Editing a minibinder against a Streptomyces DUF4259 domain-containing protein

Target sequence: MGTWDIGPFDNDTAADFAGNLDEAALEEREAMIRGVLKRAAGPADFLGIHDGERAVGAAALVVAQHSDCDRPCSNYGPSEPLPELPADLRMLAVDALDQVVSNQSELAELWAEAANWSKWRQDITRLRDVLDPPIPPQEEALFEI

Starting binder sequence: GEKTTRIYPYKAGKYTIFYIRVKKDGKERNFPIWLEDADKLSNKEILEKIIEEFKLFLKKGYKKAKEFAKFATVEDLKKLLKLQ

Computed backbone of the complex, before any changes:
Amino acid sequence: MGTWDIGPFDNDTAADFAGNLDEAALEEREAMIRGVLKRAAGPADFLGIHDGERAVGAAALVVAQHSDCDRPCSNYGPSEPLPELPADLRMLAVDALDQVVSNQSELAELWAEAANWSKWRQDITRLRDVLDPPIPPQEEALFEI
Amino acid sequence: GEKTTRIYPYKAGKYTIFYIRVKKDGKERNFPIWLEDADKLSNKEILEKIIEEFKLFLKKGYKKAKEFAKFATVEDLKKLLKLQ
């Protein structure tokens, strides 16, 4: 099966992607992450399992860079440093994760049959919410028109 | 109809997340813009950077940016800049 838990890199496809990032030149790693996210977020009506798995891994790396915590995503994520990822990757990752949980995603279809599908979907939502947080508590507006 | 556009800051480590919140026709929509080290910037500089980032997202054609732009335009944000 090649999947052993619900984490972003707890499958062979995402772990292989992490290995490919480690082998690539530092300056190429952003483009690799962007490419994976674009494939998942793109106009395609269908998202295959492996494109979905790579997209979750790539999105987790974007999330990790904008967290206060320096912890790696998992033991199977990349071991080499990443460059500072451009700000637009946050929105691309959100689009990709939305596709991953959509009714056009083969990966979501697979998990919907699993006993722990709600935990998987909750974990994807957690990643997404770091990058596109829900409406915060009411505070005083800084700008208003 | 009546439309309000507000921007709310939320500190998240070295970032400040600026939520562009639009209310129109009884509906509320939010769009986050992340700026690093915003506490070093004036309100005018913050708004200029928010506009710049929003324009970049629109240029890239990201789905959430395109959907949000149906309710809040770059011109709406420029009006805020003129008031600064």

The site includes the target's terminal strand, L142 to I145, the loop leading into it from D132, and a helical surface bearing H66, D88, M91 and D95. All structures and outcomes here are model predictions, and experiments might show something different. Each trial edits the binder and is compared with the parent sequence, the best design up to that point.

1. After L80M, how well does this binder bind? Result: Probably about as well as before, by prediction. In the binder's third helix, methionine rests against target F143, E144 and I145 just as leucine does. Either hydrophobic side chain seems adequate, and the parent sequence keeps L80.

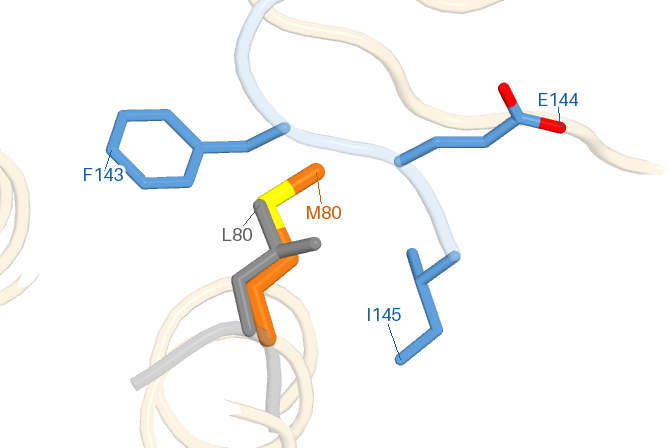
L80M beside target F143, E144 and I145, with the old side chain gray, the new one orange and target residues blue. These views use one predicted model apiece and draw its polar contacts as dashes; only those that persist from model to model count as bonds in the text.

2. Estimate whether Y19F/K63P improves, impairs, or maintains binding. Result: It likely impairs modelled binding and is dropped. Binder Y19, in the second strand, lies against target P136. K63, in the second helix, hydrogen-bonds to the target's A41 backbone and, through its own backbone, to D95. Proline lacks a backbone NH, making K63P a plausible culprit, but the variant cannot be placed reliably and neither edit is tested alone.

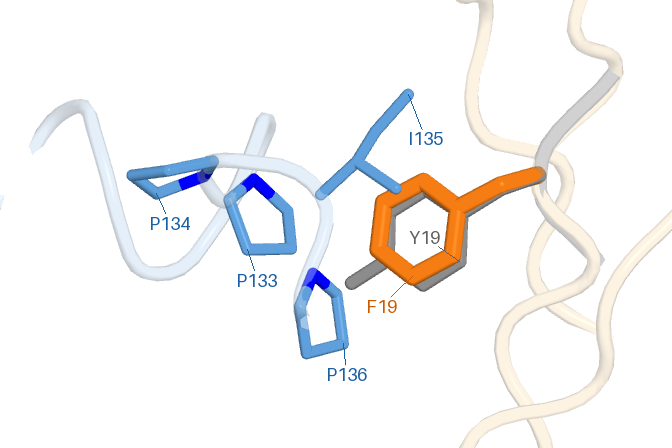
Y19F beside target P133 to P136.

3. Does binding survive W34Y intact? Result: No, it is predicted to weaken, so W34 stays. This tryptophan in the binder's third strand sits against target H66 and R90. The variant's placement is uncertain, but tyrosine's smaller ring may cover those side chains less well.

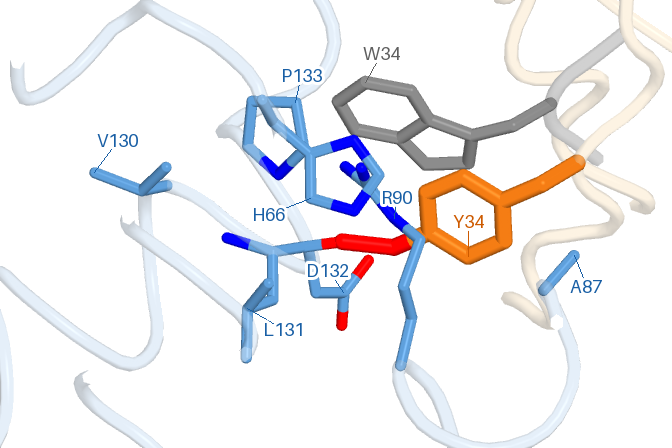
W34Y near target H66, R90 and L131.

4. Assess whether K79R damages binding to the target. Result: It doesn't; computed binding is stable. Both long, positive side chains reach from the binder's third helix to target I145, so they appear interchangeable. Binder W34 also picks up target L131, without evident benefit, and the edit is not kept.

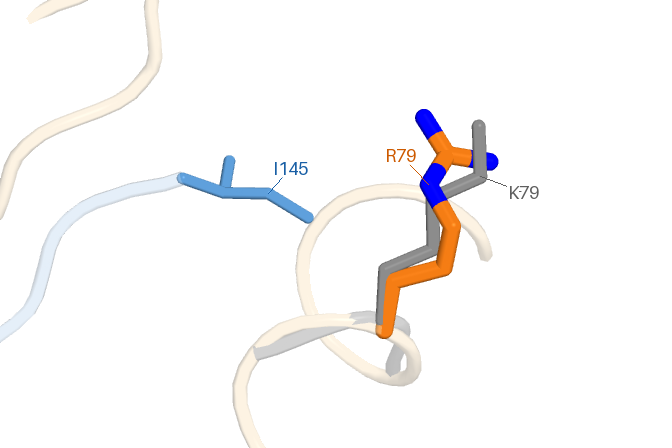
K79R beside target I145.

5. True or false: Y8I/Y15L makes the binder a weaker binder of the target. Result: True, it is predicted to become weaker, and both tyrosines stay. Binder Y8, in the first strand, lies along target E139, E140 and A141, while Y15, in the second, hydrogen-bonds to target H66. Aliphatic replacements offer neither ring nor hydroxyl. With no dependable model of this complex, the loss cannot be assigned to either edit.

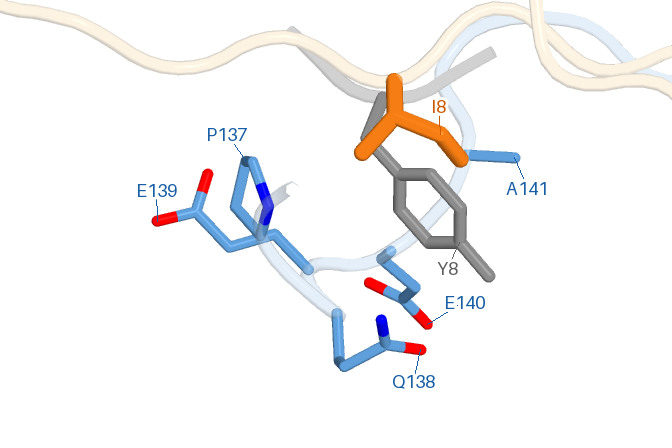
Y8I near target E139, E140 and A141.

6. After I46Q, how well does this binder bind? Result: Much less well than before, by prediction, and the edit is rejected. I46, in the binder's first helix, joins I7, L47 and L80 around target F143. The variant has no convincing bound arrangement; a polar amide probably disrupts this hydrophobic pocket or the fold supporting it.

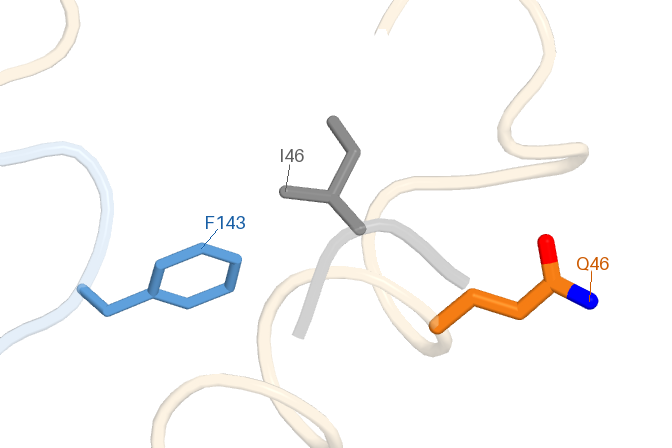
I46Q beside target F143, with the variant laid onto the earlier design's pose.

7. Estimate whether T5N improves, impairs, or maintains binding. Result: It likely impairs predicted binding, so T5 remains. This residue in the binder's first strand pairs backbone to backbone with target I145. Asparagine could make the same bond but favors strands less than threonine, which may loosen the pairing. How the variant sits is unresolved.

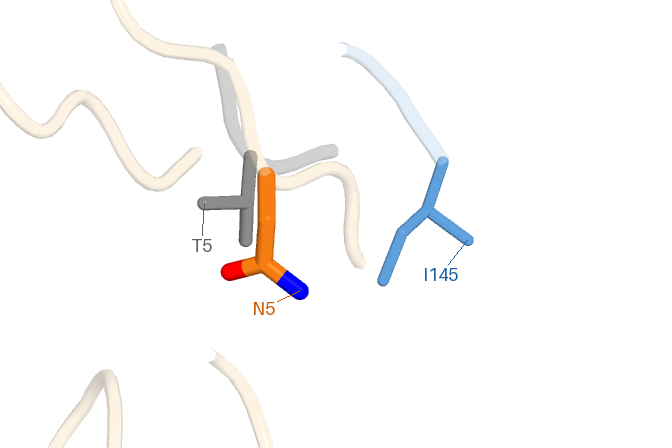
T5N beside target I145.

8. Does binding survive Y19N intact? Result: Yes, and modelled binding improves greatly. Binder position 19 trades packing against target P136 for a hydrogen bond to the backbone of P133. Binder I17 now meets P133, R21 meets I135, and W34 hydrogen-bonds to the L131 backbone. Binder Y62 loses its bond to target R34, and K64 its contact with V94. The small amide plausibly lets this proline-rich loop settle closer while satisfying an exposed carbonyl. This variant becomes the parent sequence.

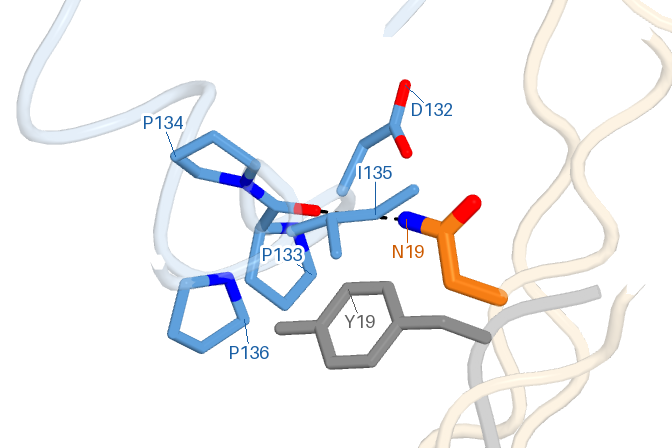
Y19N beside the target loop from D132 to P136.

9. Assess whether T5I/Y62T damages binding to the target. Result: It does; predicted binding suffers severely, and both edits are discarded. Binder T5 pairs with target I145, while Y62, in a loop, hydrogen-bonds to target D88 and leans on D88, M91 and L92. Isoleucine suits strands, whereas threonine cannot match tyrosine's reach, so Y62T is the likelier cause. The edits are not separated, however, and no trustworthy structure emerges.

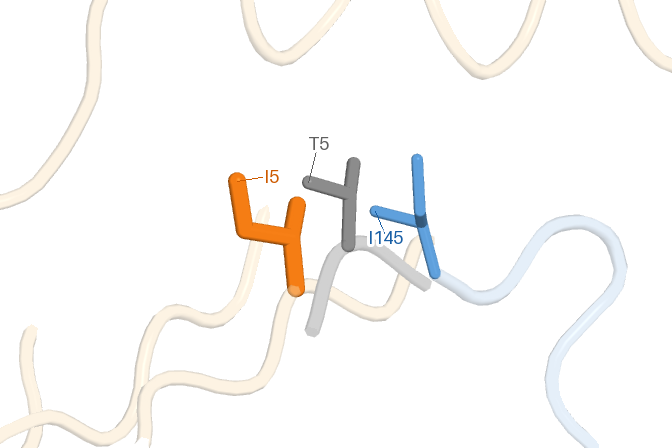
T5I beside target I145.

10. True or false: Y8R makes the binder a weaker binder of the target. Result: True, computed binding becomes weaker, so Y8 stays. Arginine hydrogen-bonds to target Q138 and the E139 backbone and still touches E139 and A141, but gives up tyrosine's contacts with I135 and E140. Even beside acidic residues, a broad ring seems more useful than a positive charge.

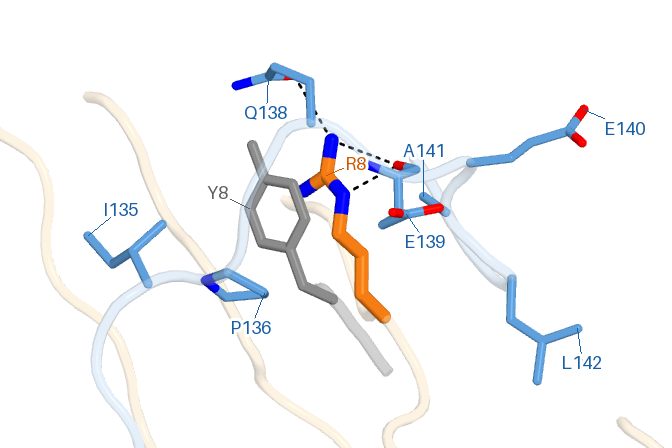
Y8R near target I135 and Q138 to A141.

11. After N43W, how well does this binder bind? Result: Probably less well than before, by prediction, and the edit is dropped. Asparagine in the binder's first helix touches target F143, and tryptophan adds L142. However, binder I46 loses F143 and Y15 loses H66, although N30 gains a hydrogen bond to target D132. The bulky, rigid ring may crowd the pocket.

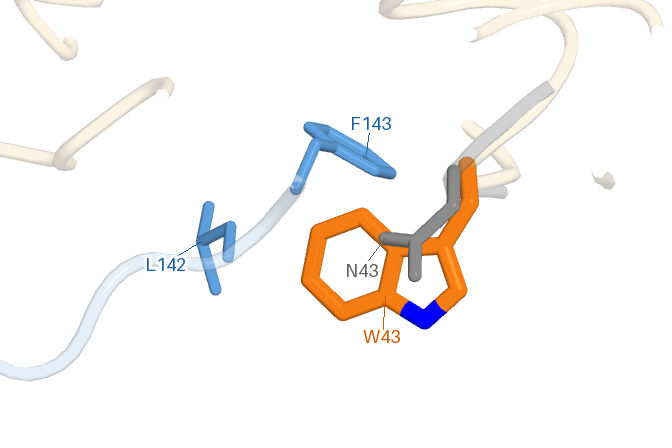
N43W beside target L142 and F143.

12. Estimate whether E2S/A12K improves, impairs, or maintains binding. Result: It likely improves modelled binding, and both edits enter the parent sequence. Binder position 2, in a loop, has no lasting target contact before or after. In the first strand, A12 has none either, but K12 reaches target H66, lying against it and hydrogen-bonding to its backbone. That suggests lysine contributes, although neither edit is tested alone.

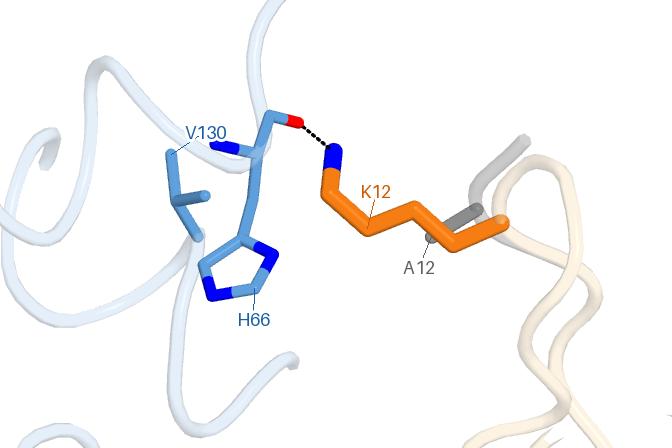
A12K near target H66 and V130.

13. Does binding survive T4M intact? Result: No, it is predicted to weaken sharply, so T4 stays. Either side chain in the binder's first strand only grazes target I145, which does not explain the loss. Elsewhere, binder Y8 loses target I135, Y10 loses P133, and K12 loses its bond to H66. Binder F57 gains target D88, but like charges approach: binder E36 with target E84, and binder K60 with target R34. Replacing a strand-favoring threonine may shift the whole interface.

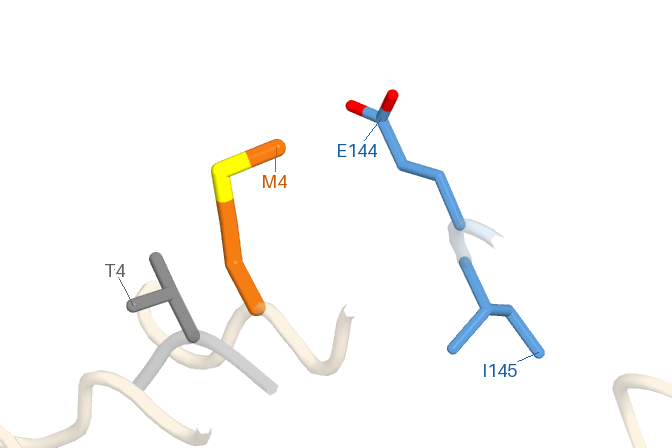
T4M near target E144 and I145.

14. Assess whether F31L damages binding to the target. Result: It doesn't; computed binding improves greatly, and L31 joins the parent sequence. Both side chains contact target M91 from the binder's third strand. With leucine, binder F57 and K60 meet target D88, although K60 also nears the like-charged R34 and K64 stops packing against D132. The smaller side chain may allow a snugger fit, but similar changes accompany T4M, so contacts alone do not explain the gain.

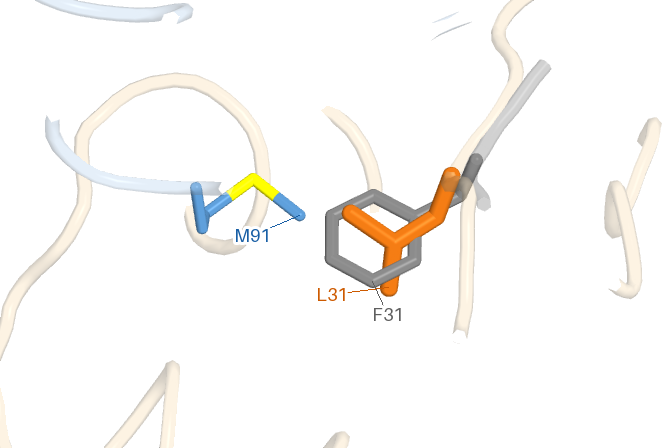
F31L beside target M91.

15. True or false: N43K makes the binder a weaker binder of the target. Result: False; its predicted binding barely shifts, and N43 is retained. Lysine keeps the contact with target F143, touches L142 and hydrogen-bonds to the L142 backbone. Its flexible chain apparently fits where tryptophan is awkward, yet the extra bond brings no clear advantage.

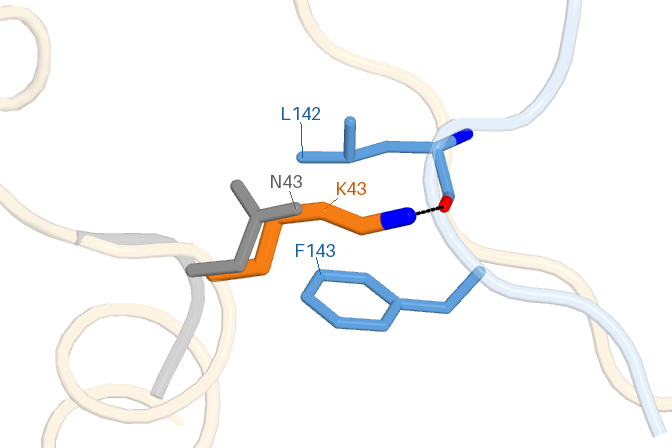
N43K beside target L142 and F143.

16. After Y15H, how well does this binder bind? Result: Probably about as well as before, by prediction, and Y15 stays. Tyrosine rests on target H66, whereas histidine only brushes H66 and R90. Close packing from binder position 15 appears dispensable in this parent sequence.

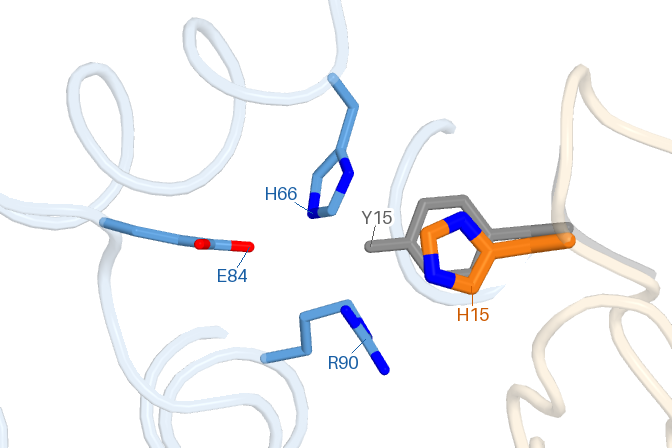
Y15H near target H66, E84 and R90.

The best design overall carries E2S/A12K/Y19N/F31L. It is predicted to bind far better than the starting binder, with a confidently modelled interface.

Final binder sequence: GSKTTRIYPYKKGKYTIFNIRVKKDGKERNLPIWLEDADKLSNKEILEKIIEEFKLFLKKGYKKAKEFAKFATVEDLKKLLKLQ

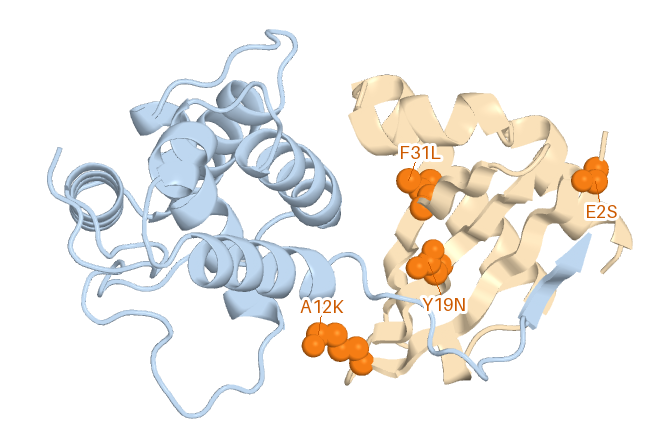
The whole final complex, with the target pale blue, the binder pale orange and side chains that differ from the start as orange spheres.

What does this target want from a binder? The predictions favor a strand that pairs with target L142 to I145 through binder T5 and I7, with threonine retained at positions 4 and 5. They favor a hydrophobic pocket for target F143, especially binder I46, supported by L47 and leucine or methionine at 80.

Along the target's loop, the predictions favor tyrosine at binder position 8 and a small hydrogen-bonding asparagine at 19. On the helical surface, they favor leucine over phenylalanine at 31 against target M91, and tryptophan at 34 against H66 and R90. Binder K12, Y62 and K63 also contribute contacts, though each is tested only in a paired edit.

The predictions argue against a polar residue at binder position 46, a bulky ring at 43 and a smaller ring at 34, and more tentatively against shortening Y62 or placing proline at 63. Extra hydrogen bonds alone, as with R8 or K43, bring no predicted gain.